The binder covers a largely helical surface of the Coxiella burnetii nucleoid-associated protein CbuK_1603, where methionines and aliphatic side chains lie among glutamines and charged residues. All structures and binding outcomes described here are computed predictions, not measurements.

Target sequence: MIGGKFNLGSLMKNAKKIQEMMQKAQDELAKIRVTGESGAGMVKLTMTAQHEVVEMNLDDELLKESKEVIEDLIKAALNDANQKILKITQEKMMSAGSLFGGNESDNEET

Starting minibinder, 66 residues: SEEEDLREFLREFLEFFARENGIRLDPRYLEALETPEGLVFILAELSPDEEQFERDLEKFIEAMAQ

Initially, binder helix 1 lies against target F6, L11, N14 and I18. Helix 3 meets target M21, M22, A25, L29 and M93, while helix 4 contacts residues from target F6 to M22. Each design mutates the baseline, the best binder up to that point.

## Design 1

The L6→T, E34→I, V40→I, E54→S variant is expected to bind less tightly than the baseline. Binder T6 replaces packing against target N14 and K17 with hydrogen bonds, I40 meets target A25 instead of M21 and M22, and S54 loses the hydrogen bond to target Q19. Reduced nonpolar contact may contribute. The starting binder remains the baseline.

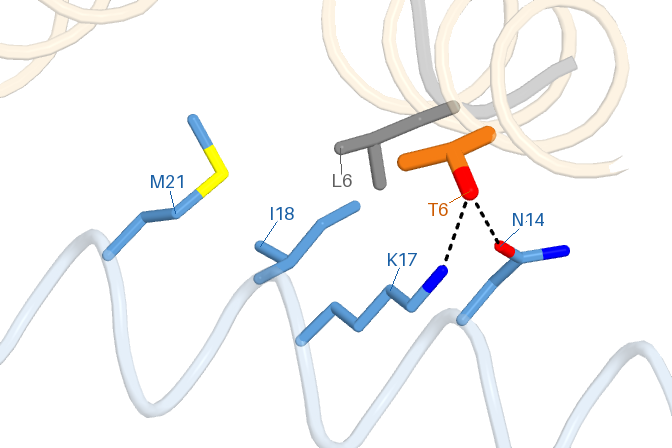
L6→T beside target N14, K17, I18 and M21, with the old side chain gray, the new one orange and target residues blue. These views use one predicted model apiece and draw its polar contacts as dashes; the discussion ignores those that don't recur across predictions.

## Design 2

Consider F9→W, F53→W and M64→Y. Predicted affinity is lowered, and the mutations are dropped. Binder W9 loses target N14 and A15, W53 exchanges target I18 for Q19, and Y64 loses target L11. The whole binder shifts, suggesting that the three larger side chains do not fit the original arrangement together.

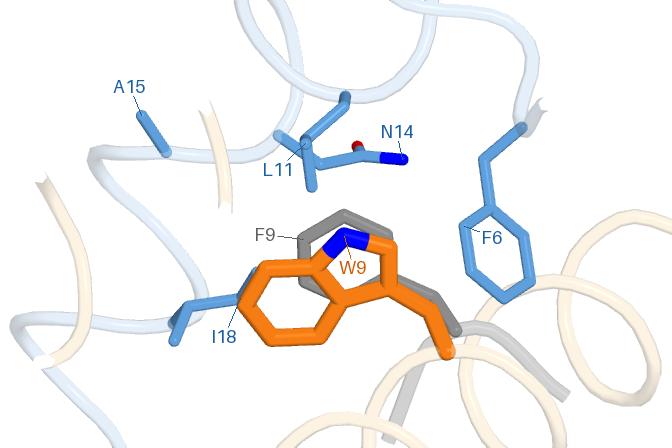
F9→W with target F6, L11, N14, A15 and I18.

## Design 3

F9→S, L33→E and G38→V appear to impair modelled binding and are not kept. Binder S9 retains target F6 and hydrogen-bonds to N14, but gives up the ring's contacts with target L11, A15 and I18. New packing of binder V38 against target M93 apparently cannot compensate.

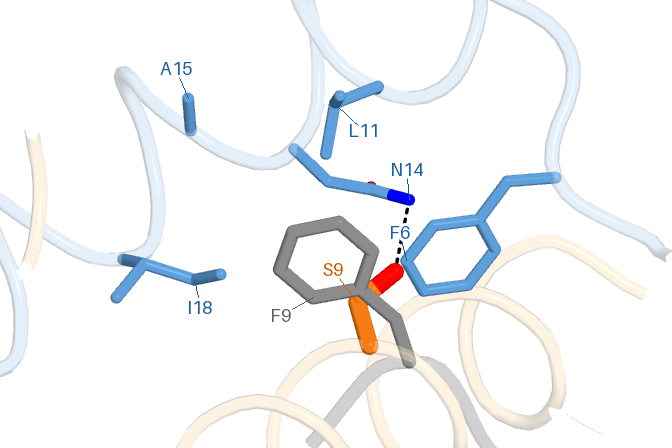
F9→S with target F6, L11, N14, A15 and I18.

## Design 4

Following T35→A, A44→N and M64→L, predicted binding is essentially unaltered, so the baseline stands. Binder A35 still meets target G97, and L64 still meets target F6 and L11. Binder N44 trades target A25 for L29 and a hydrogen bond to Q50, with no evident net benefit.

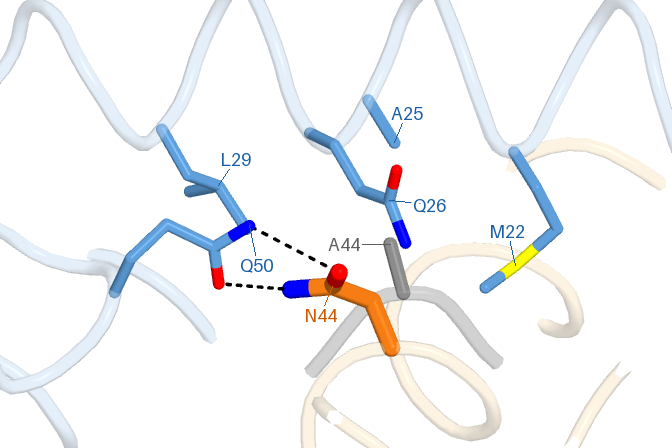
A44→N among target M22, A25, Q26, L29 and Q50.

## Design 5

With L10→W, P48→H and I61→V, the binder is predicted to bind about as strongly as the baseline, which is retained. Despite its size, binder W10 contacts only target I18, as leucine does. Binder H48 gains target H51, while the shorter V61 loosens against target A15. Small gains and losses may cancel.

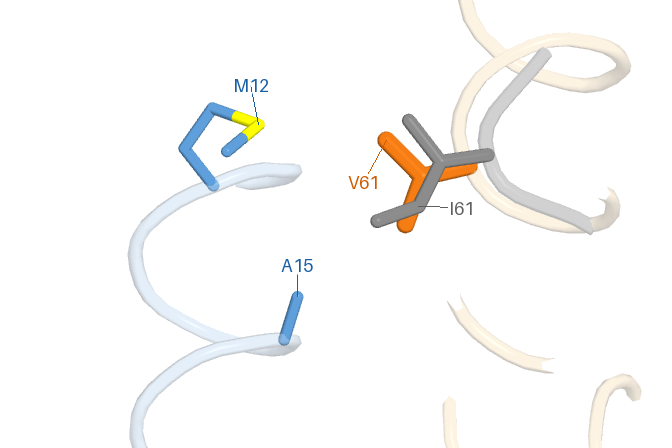
I61→V near target M12 and A15.

## Design 6

The F9→W, T35→Q, V40→I, S47→M variant is expected to bind less tightly and is set aside. Binder W9 loses target A15 and I18, and I40 loses target M22. Binder Q35 hydrogen-bonds to target N103, and M47 preserves the backbone bond to target Q26. Tryptophan again covers less of the patch than phenylalanine, suggesting that shape matters more than bulk here.

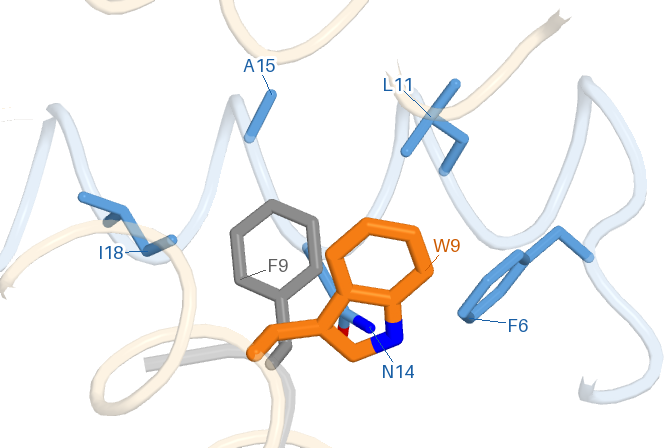
F9→W beside target F6, L11, N14, A15 and I18.

## Design 7

Consider E12→D, V40→I and E45→A. Computed affinity is about level with the baseline, which stays. Binder D12 withdraws from target F6, whereas I40 keeps target M21 and M22. Binder A45 cannot form glutamate's hydrogen bond to target H51, so that bond probably contributes little.

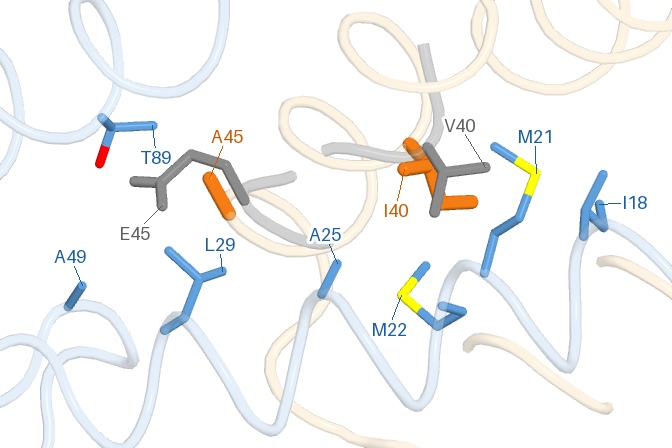
V40→I and E45→A with target I18, M21, M22, A25, L29 and T89.

## Design 8

E12→Y, F13→L, L33→Q and E34→F appear to impair predicted binding severely and are discarded. The binder cannot be placed reliably, so contacts cannot explain the result. Of the original four residues, only binder E12 makes substantial contact, with target F6. Replacing binder F13 or L33 might instead disturb the binder's own fold.

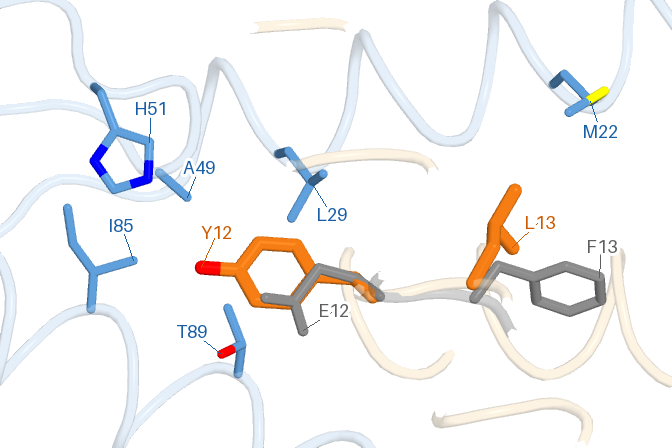
E12→Y and F13→L, with the old binder superimposed on the new pose, near target M22, L29, H51 and T89.

## Design 9

Following E34→G, A44→I and E45→L, predicted binding is slightly enhanced, and this design becomes the baseline. Binder I44 keeps target M22 and A25 and extends to L29. Binder L45 exchanges the hydrogen bond to target H51 for packing against T89 and M93, while binder G34 only grazes target S98. Broader hydrophobic contact from helix 3 plausibly explains the gain, although no mutation is isolated.

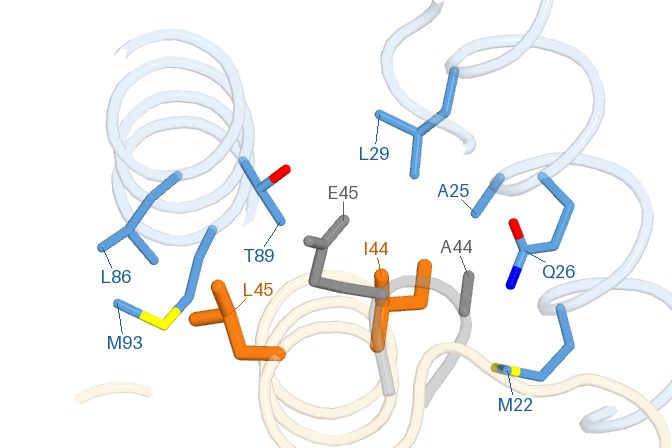
A44→I and E45→L among target M22, A25, L29, T89 and M93.

## Design 10

With E12→D, E31→R and I61→V, the binder is expected to bind about as strongly, and the baseline holds. Binder D12 loses a salt bridge to target K5 and contact with F6. Binder R31 makes no lasting contact, and V61 merely brushes target A15 and its neighbours. The weakened interactions seem dispensable, perhaps helped by binder D5 now pairing with target K5.

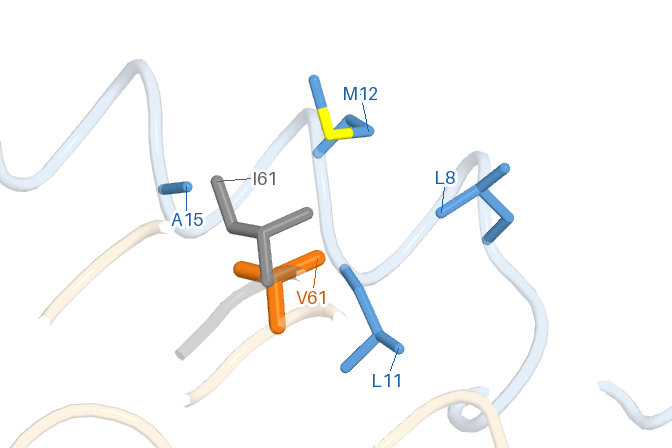
I61→V near target L8, L11, M12 and A15.

## Design 11

The E8→A, L10→A, E12→D variant is predicted to bind about as well as the baseline and is not adopted. Binder positions 8 and 12 both release target K5 and F6, suggesting that their salt bridges add little, as is common for exposed ion pairs. Even alanine at binder position 10 reaches target I18.

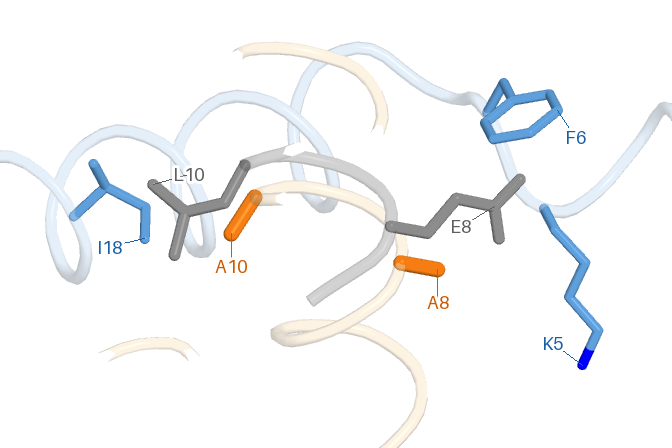
E8→A and L10→A with target K5, F6 and I18.

## Design 12

Consider L33→M, F41→Y and E50→R. Predicted affinity is greatly raised, and all three enter the baseline. Binder Y41 keeps target A25, K92 and M93, adds L29 and A96, and hydrogen-bonds to target E28. Binder R50, replacing a glutamate without stable contacts, lies against target M22 and hydrogen-bonds to Q23 and Q26. Both side chains pair nonpolar surface with a polar tip, which probably suits this mixed surface, though their contributions cannot be separated. Binder M33 loses contact with target M93 and M94.

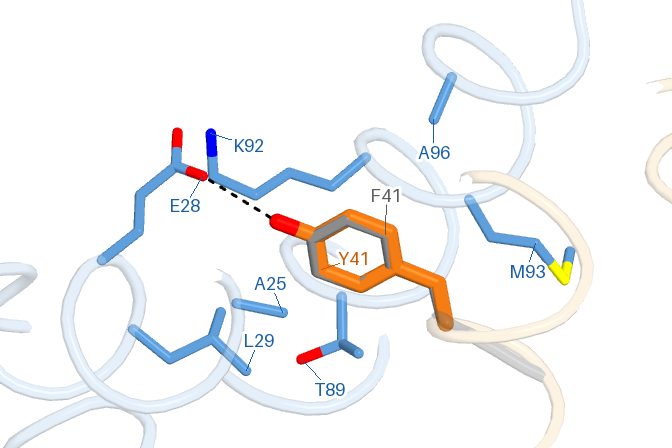
F41→Y among target A25, E28, L29, K92, M93 and A96.

## Design 13

I44→V, L45→E and M64→A appear to impair modelled binding sharply and are rejected. Binder V44 trades target L29 for Q26, E45 loses target T89 and Q90, and A64 trades target F6 for I2. Thinner hydrophobic packing and a charge beside target M93 are likely contributors.

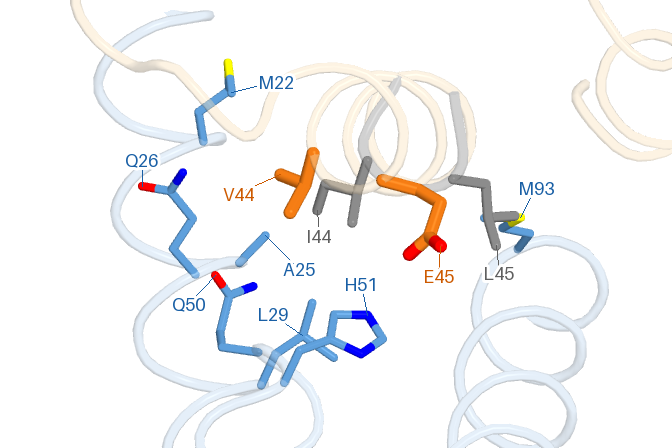
I44→V and L45→E with target M22, Q26, L29, H51 and M93.

## Design 14

Following L10→A, R28→M, A32→G and E58→A, computed binding is slightly enhanced, and all four are carried forward. Binder A10 keeps target I18, G32 loses target M93, and neither M28 nor A58 engages the target steadily. These contacts do not explain the gain, which may be indirect, as binder L6 and V40 now reach target I18 and binder E2 pairs with target K17.

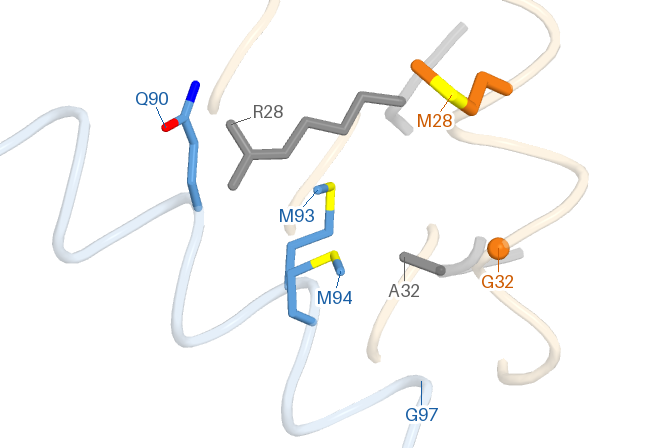
A32→G and R28→M near target Q90, M93, M94 and G97.

## Design 15

With M33→Y, P36→V and L45→N, the binder is predicted to bind far less strongly, so the baseline is kept. Binder Y33 stays off the target, and V36 preserves contact with target M21. Binder N45 forfeits leucine's packing against target T89, Q90 and M93, making this short polar side chain the likeliest cause.

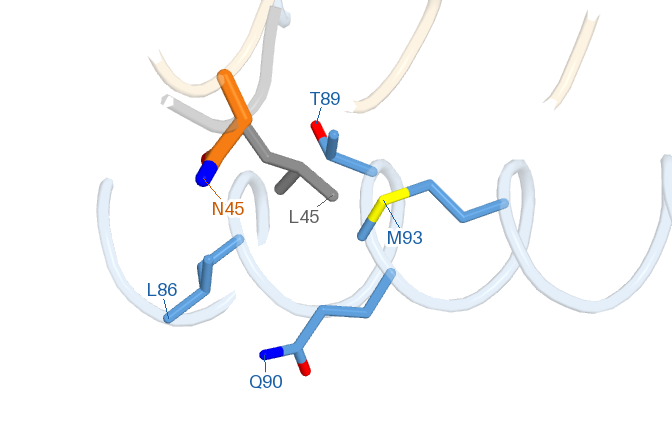
L45→N with target L86, T89, Q90 and M93.

## Design 16

The L6→Y, I44→W, A65→M variant is expected to bind far less tightly and is dropped. Binder Y6 loses target K17 and I18, while W44 loses target M22 and A25 and meets Q26 instead. Both rings may be too bulky for these sites, outweighing the packing of binder M65 against target L8.

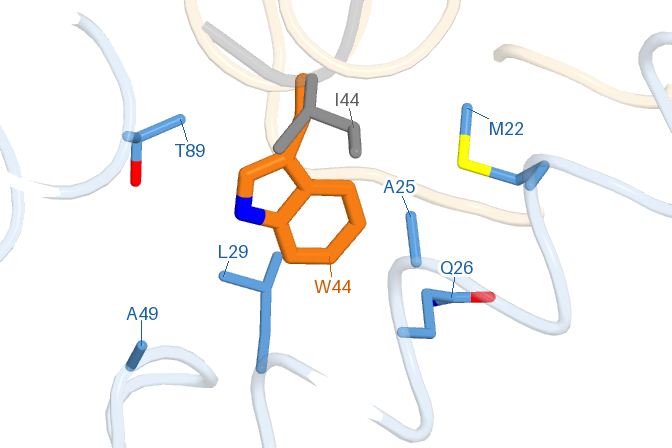
I44→W among target M22, A25, Q26, L29, A49 and T89.

## Final design and target preferences

Design 14 is the best overall, with a confidently modelled interface and far stronger predicted binding than the starting binder. It carries L10→A, R28→M, A32→G, L33→M, E34→G, F41→Y, A44→I, E45→L, E50→R and E58→A.

Final sequence: SEEEDLREFAREFLEFFARENGIRLDPMYLEGMGTPEGLVYILILLSPDREQFERDLAKFIEAMAQ

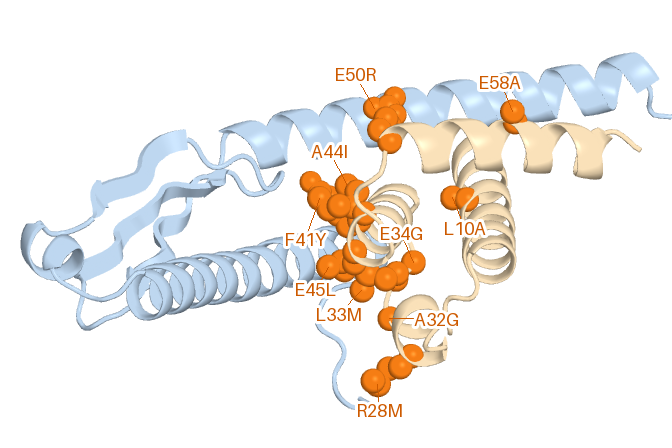
The final complex, with the target pale blue, the binder pale orange and side chains that differ from the start as orange spheres.

The predictions favor a binder whose helix 3 bridges the target's M21–L29 and T89–A96 stretches with well-fitted, mostly nonpolar side chains. Because mutations come in groups, each preference is an inference. Binder position 41 favors tyrosine, which spans both stretches and bonds to target E28. Position 44 favors isoleucine against target M22, A25 and L29, and position 45 leucine against target T89, Q90 and M93. On the flanking helices, binder R50 supplies hydrogen bonds to target Q23 and Q26, while binder L6 and F9 cover the patch from target L11 to I18.

The predictions disfavor designs with tryptophan or serine at binder position 9, threonine or tyrosine at 6, tryptophan at 44, or a polar replacement for L45, as well as the combined changes at 12, 13, 33 and 34. Side-chain size at binder position 10 and salt bridges from positions 8 and 12 seem to matter much less than close hydrophobic packing bordered by hydrogen bonds.